# Varying an antibody against Spore-associated protein A

The surface this antibody Fv covers on Spore-associated protein A is a stretch of strands edged by loops, where aromatic rings lie among threonines and charged side chains. Every structure and outcome here is a model's prediction, untested by experiment.

Target: MAAAAGPCGSSYRHIGHYPIGSSPVLGYMDVYWSGTTKRNCMVVNHSSATYGIKLYTEASIWPYGWSPPSCPSSVGCDGGMYSYYAGPVYTPAGVDMSNRCLNLKGVVDWTTATRTRVHCG

Starting antibody: VH: EVQLVESGGGLVQPGGSLRLSCAASGFTFSSFAMNWVRQAPGKGLEWVGQIRGKFLGGTTHYAESVKGRFTISRDDSKNSLYLQMNSLKTEDTAVYYCARLPPSEHYGQYWGQGTTVTVSS VL: DIVMTQTPLSLSVTPGQPASISCKSSQSELETNTIIFVNWVLQKPGQSPQRLIYEISNRDSGVPDRFSGSGSGTDFTLKISRVEAEDVGVYYCMQYSDIPTFGQGTKLEIK

Structure prediction before any mutation:
Amino acid sequence: MAAAAGPCGSSYRHIGHYPIGSSPVLGYMDVYWSGTTKRNCMVVNHSSATYGIKLYTEASIWPYGWSPPSCPSSVGCDGGMYSYYAGPVYTPAGVDMSNRCLNLKGVVDWTTATRTRVHCG
Amino acid sequence: EVQLVESGGGLVQPGGSLRLSCAASGFTFSSFAMNWVRQAPGKGLEWVGQIRGKFLGGTTHYAESVKGRFTISRDDSKNSLYLQMNSLKTEDTAVYYCARLPPSEHYGQYWGQGTTVTVSS
Amino acid sequence: DIVMTQTPLSLSVTPGQPASISCKSSQSELETNTIIFVNWVLQKPGQSPQRLIYEISNRDSGVPDRFSGSGSGTDFTLKISRVEAEDVGVYYCMQYSDIPTFGQGTKLEIK
Repeated sequence: MAAAAGPCGSSYRHIGHYPIGSSPVLGYMDVYWSGTTKRNCMVVNHSSATYGIKLYTEASIWPYGWSPPSCPSSVGCDGGMYSYYAGPVYTPAGVDMSNRCLNLKGVVDWTTATRTRVHCG
Repeated sequence: EVQLVESGGGLVQPGGSLRLSCAASGFTFSSFAMNWVRQAPGKGLEWVGQIRGKFLGGTTHYAESVKGRFTISRDDSKNSLYLQMNSLKTEDTAVYYCARLPPSEHYGQYWGQGTTVTVSS
Repeated sequence: DIVMTQTPLSLSVTPGQPASISCKSSQSELETNTIIFVNWVLQKPGQSPQRLIYEISNRDSGVPDRFSGSGSGTDFTLKISRVEAEDVGVYYCMQYSDIPTFGQGTKLEIK
């Protein structure tokens, strides 16, 4: 894909930006939505404080009320020693997220942030 | 294989000092946050403190019960974790464990065998 | 600050029978808008702790399928479908964010 498309694909628009850690913020959970696919997507991006530094980085996304996805064997979870980002990760194909709430997990340098029951449509 | 080996425990009087060491092998030590966890005789596990990986300059966090008396450090060139314990109290008597406790399912949790500290007159 | 409370604190079980251990957090996801991920850790007699279950319900490598974890919100459970002699020890629930915190432990003994 061309770099001009957003990190989740051309039908996805940015809808959320959540910090991981504080003083300094180590990264962000950047959340996207597609009215075409009816799915959410997320990327965990390193912050300016961690940009280019190889650190444990993880992104996990799943519908509220569901079990968290298994990493690294699931389209909903990506984790590893990364320098810039983890993801993109997606809610399950075929699950219409229009009327569903979202759960998020982001990790940078062993620091975790979560959000639950967000972006409920 | 990940191994963590504690040493330096012993008998010390109240008000005294002791330095514990933990030798690590089998993983990229400098990339991981490392923890000290203790267990008083007949009691449960109590987190003592943590030191982050090399990127954050070894940022440390401590349980309130030890703050100001204990200092965690690391020497990444020697794959070693340290706990300097000053102003020891009888309630610091415990087995002290070196532990790698990542919040991620991607990496395993590992504990050393423990080293015993006894604080008594 | 999240406090993890385990019940029961001790448990005697006849071999082959089931066992269940509960862990309750002091705060709910509704109050914090965050998720509490619970791990279960076993310390066998004379041994160091070892993780059994991570992120509520996932078995660690090599953990027998008779161990299962479940839960949501504030209430989490570890179940052993058929207790064996090798299962004796102290079970801790543990939550993790930046720093770990542990429940009080549940001592499992064979009756």

H: and L: mark the antibody's heavy and light chains, and unprefixed residues belong to the target. Numbering runs sequentially along each chain. Each trial is compared with the parent sequence, the best design so far.

## H:H106F

Problem: Before I order H:H106F, does it hurt binding?

Solution: Yes, predicted binding suffers. The CDR-H3 histidine rests against Y56 and P72, while the variant has no reliable pose. The larger, nonpolar ring may fit poorly, and histidine stays.

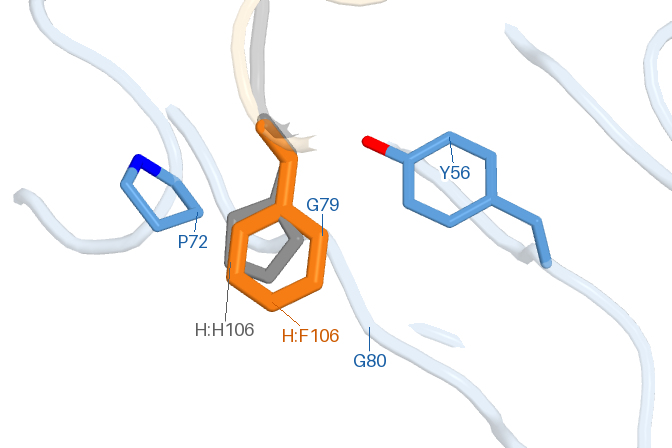
H:H106F near Y56 and P72, with the old side chain gray, the new one orange and target residues blue. Each close-up shows one of several predicted models, with close polar atoms joined by dashes; the description keeps to bonds found in a majority of the models.

## L:I35A

Problem: Is L:I35A favourable or unfavourable for binding?

Solution: Strongly unfavourable, as modelled. This CDR-L1 isoleucine nestles among W62, N103, T114 and T116, its backbone hydrogen-bonding to T114. The variant cannot be placed confidently, but alanine probably leaves that space underfilled. Isoleucine stays.

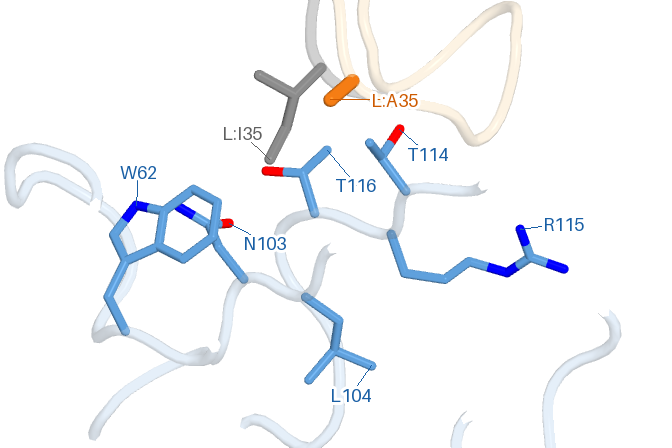
L:I35A laid onto the parent's pose, beside W62, N103, T114 and T116.

## L:S97Q

Problem: With L:S97Q, is binding tightened or loosened?

Solution: Seemingly neither, in the prediction. Both residues only graze W110 and T112 from CDR-L3, so glutamine's extra reach appears to add nothing. Serine stays.

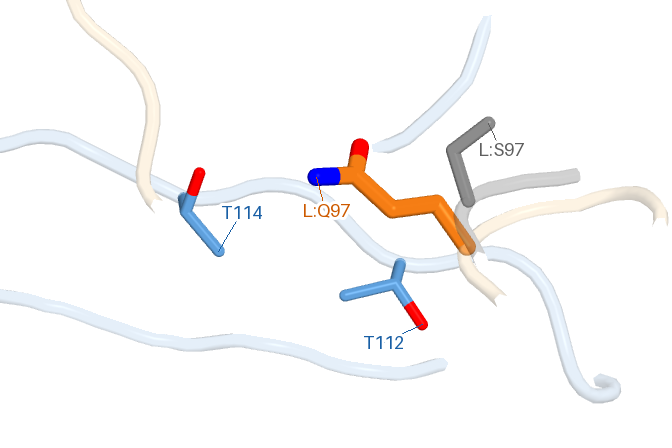
L:S97Q near T112 and T114.

## H:H106Y and L:I35A

Problem: Would H:H106Y with L:I35A hurt binding?

Solution: Yes, computed binding suffers badly, and both are dropped. The original residues touch the Y56 and W62 patches respectively, and the variant's pose is uncertain. L:I35A alone causes a large loss, so tyrosine's share is unclear.

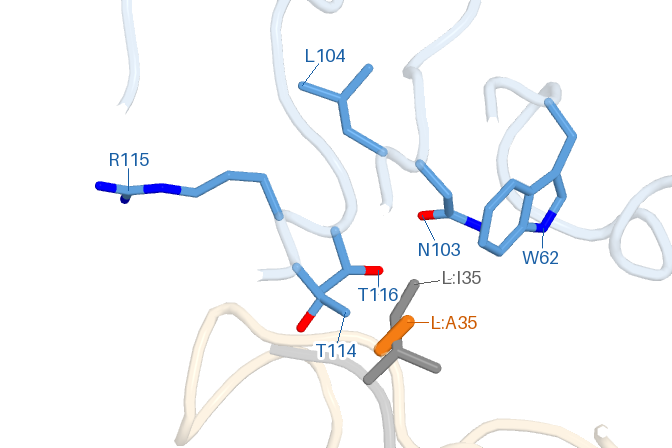
L:I35A beside W62, N103, T114 and T116.

## H:A33P

Problem: Is H:A33P favourable or unfavourable?

Solution: Favourable for predicted binding. Alanine in CDR-H1 hardly reaches W110, whereas proline presses against it, plausibly because its ring offers the indole more nonpolar surface. H:R52 also gains packing and a hydrogen bond to the backbone at W110, and L:I56 meets P68. H:A33P joins the parent sequence.

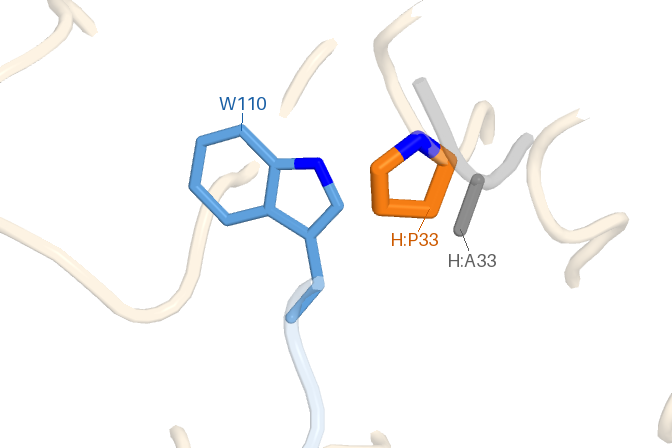
H:A33P beside W110.

## H:F32V and H:L56D

Problem: Do H:F32V and H:L56D tighten or loosen binding?

Solution: They loosen modelled binding greatly, and neither is kept. H:F32 lies against W110, and H:L56 in CDR-H2 brushes D109. With no dependable new pose, lost aromatic packing and repulsion between aspartates are both possible causes.

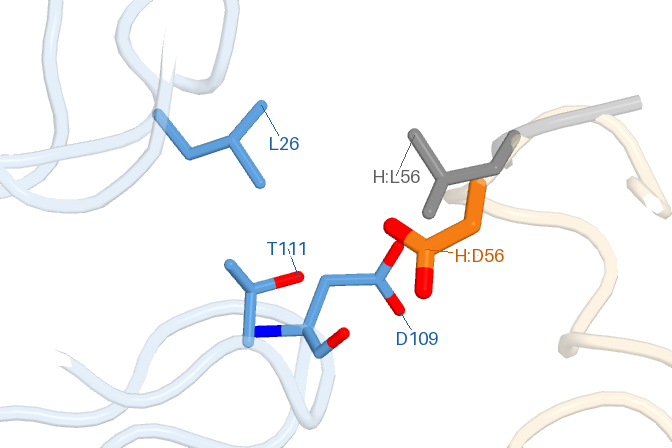
H:L56D laid onto the parent's pose, near L26, D109 and T111.

## H:E105P

Problem: Before H:E105P goes on the order sheet, does it hurt binding?

Solution: No, it is predicted to be essentially neutral. Proline keeps glutamate's packing against C71 but loses its hydrogen bond to that backbone. New contacts may compensate: L:Y54 bonds to the C71 backbone, and L:L30 meets R117. The parent sequence stands.

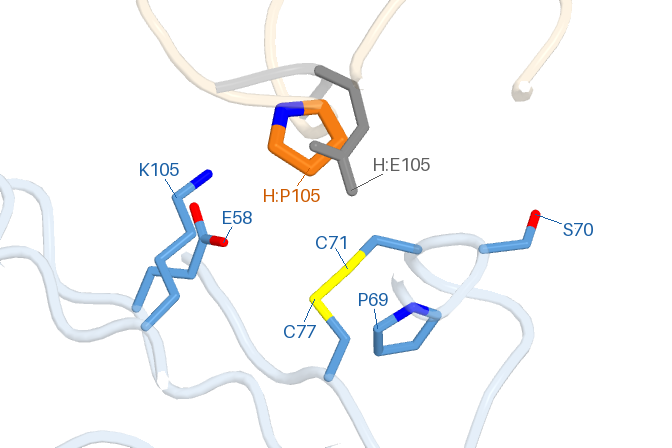
H:E105P near E58, S70, C71 and C77.

## L:L30F and L:F37Y

Problem: Is L:L30F with L:F37Y favourable or unfavourable?

Solution: Unfavourable for computed binding, so both are dropped. L:F30 skims R117 just as leucine does. L:Y37 keeps phenylalanine's contacts with P68 and K105 but loses W62. Its hydroxyl may displace the ring, though neither replacement is tried alone.

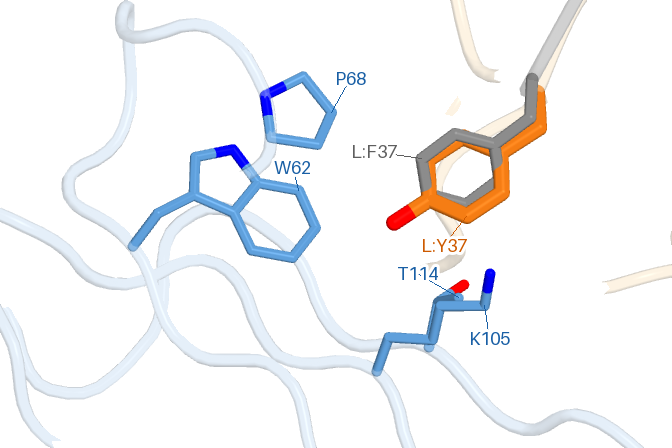
L:F37Y among W62, P68, K105 and T114.

## H:S31G and H:S104N

Problem: With H:S31G and H:S104N, is binding tightened or loosened?

Solution: Neither, by the look of the prediction. Glycine preserves the hydrogen bond to W110, which needs only the antibody's backbone. H:N104 gives up serine's packing and hydrogen bond with Y56 and scarcely reaches E58, suggesting those contacts are dispensable. Neither replacement carries forward.

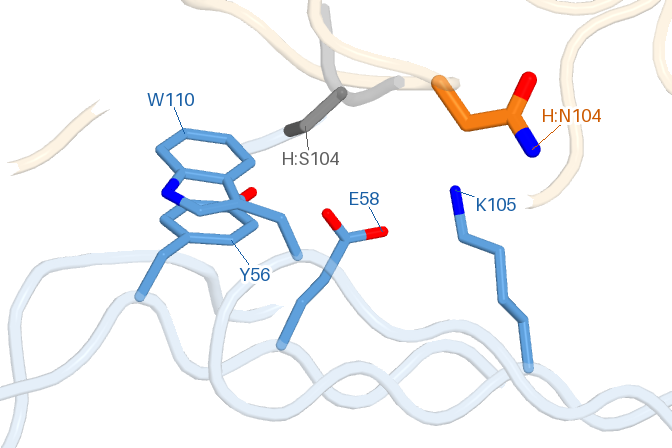
H:S104N near Y56 and E58.

## H:Y107D and L:L30Q

Problem: If I order H:Y107D with L:L30Q, does binding suffer?

Solution: Yes, a large loss is predicted, and both are discarded. H:Y107 spans Y56, M81 and W110, while L:L30 only grazes R117. No trustworthy pose emerges, but exchanging a broad ring for a small acid in nonpolar surroundings seems the likelier cause.

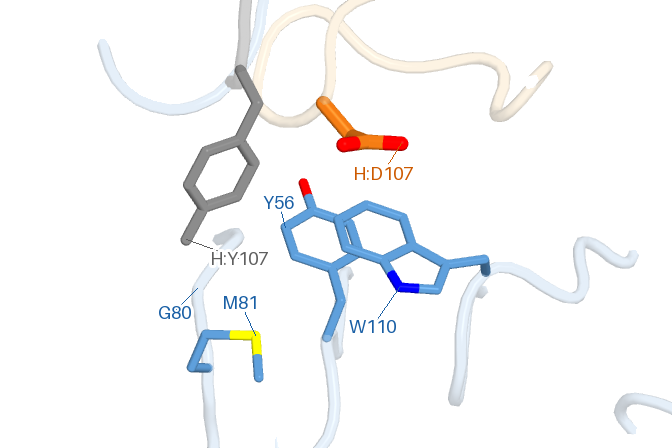
H:Y107D beside Y56, M81 and W110.

## H:S104W

Problem: Is H:S104W favourable or unfavourable for binding?

Solution: Unfavourable, as computed. Tryptophan keeps contact with Y56 and adds V107, but loses serine's hydrogen bond. H:R52 also loses its hold on W110, and H:H106 its bond to the G79 backbone. Since asparagine appears tolerated, bulk disturbing the neighbours is a plausible explanation. Serine stays.

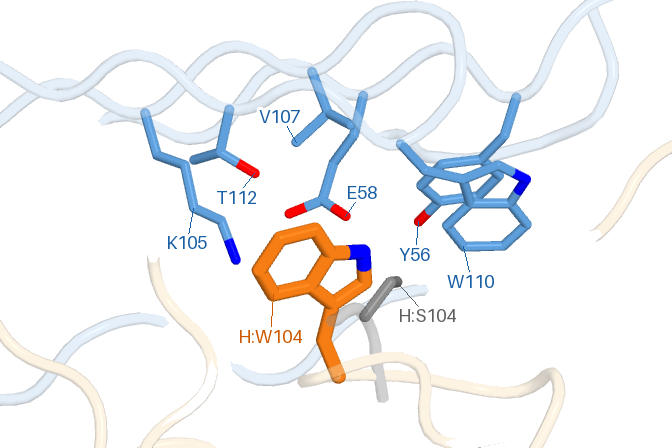
H:S104W near Y56, V107 and W110.

## H:P103R and L:E31Y

Problem: Do H:P103R and L:E31Y tighten or loosen binding?

Solution: Predicted binding loosens sharply, and neither is retained. H:P103 sits against W110, whereas L:E31 has no consistent target contact. The new pose is unresolved, but arginine may spoil both the packing and the loop shape that proline supports.

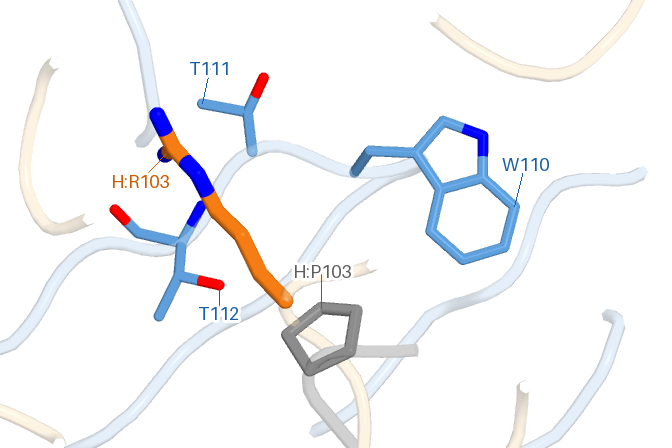
H:P103R near W110, T111 and T112.

## H:L56K and H:H106I

Problem: Before I order H:L56K with H:H106I, does the pair hurt binding?

Solution: No, it is expected to help. Where leucine merely brushes D109, H:K56 forms a salt bridge with it, hydrogen-bonds to T111 and leans on L26. H:I106 keeps histidine's packing against C71 and G79, but loses Y56, P72 and the G79 backbone bond. Charge pairing may explain the gain, although the two effects are not separated. Both enter the parent sequence.

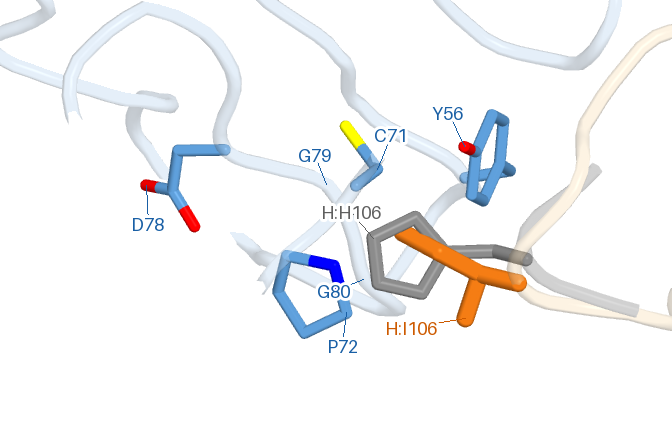
H:H106I near Y56, C71, P72 and G79.

## H:E105M and L:F37L

Problem: Is H:E105M with L:F37L favourable or unfavourable?

Solution: Favourable for modelled binding. In this parent, glutamate only skims S70 and C71. Methionine settles against both, plus E58 and C77, and its backbone hydrogen-bonds to E58. A flexible, uncharged chain plausibly suits a site beside an acid. L:L37 keeps W62 and K105 but gives up P68 and T114, while L:I35 gains R115. Both replacements carry forward, their separate contributions unknown.

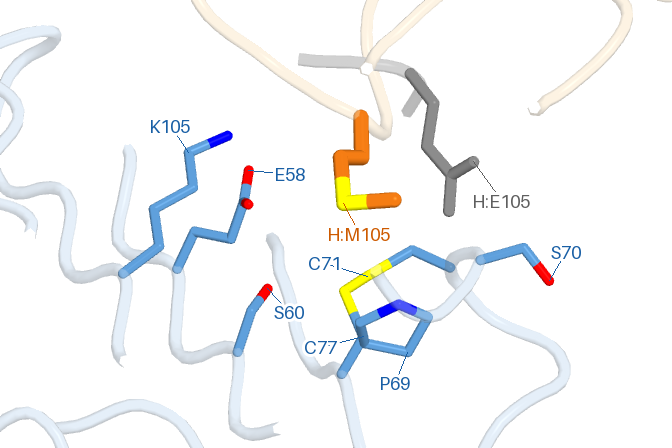
H:E105M among E58, S70, C71 and C77.

## What this target wants

The best design combines H:A33P, H:L56K, H:E105M, H:H106I and L:F37L. It ranks far above the start, with a confidently predicted interface.

Final antibody: VH: EVQLVESGGGLVQPGGSLRLSCAASGFTFSSFPMNWVRQAPGKGLEWVGQIRGKFKGGTTHYAESVKGRFTISRDDSKNSLYLQMNSLKTEDTAVYYCARLPPSMIYGQYWGQGTTVTVSS VL: DIVMTQTPLSLSVTPGQPASISCKSSQSELETNTIILVNWVLQKPGQSPQRLIYEISNRDSGVPDRFSGSGSGTDFTLKISRVEAEDVGVYYCMQYSDIPTFGQGTKLEIK

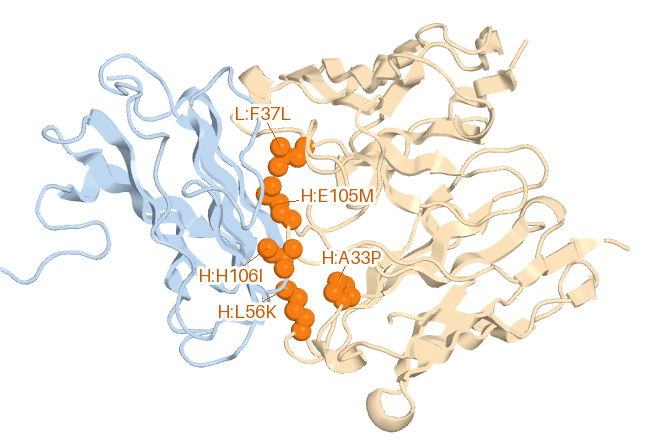
The final complex, with the target pale blue, the antibody pale orange and side chains that differ from the start as orange spheres.

The predictions favour rings around W110, supplied by H:F32, H:P33, H:P102, H:P103 and H:Y107. They also favour a substantial nonpolar side chain at L:I35, covering W62 and the T114 strand.

On the evidence of paired replacements, they lean towards a positive H:K56 facing D109, an uncharged H:M105 beside E58, and aliphatic residues at H:I106 and L:L37, the latter keeping contact with W62.

They argue against trimming L:I35, putting tryptophan in place of H:S104, or using phenylalanine where H:I106 sits. Less directly, they also warn against placing an acid opposite D109 or exchanging the rings around W110 for small or charged side chains.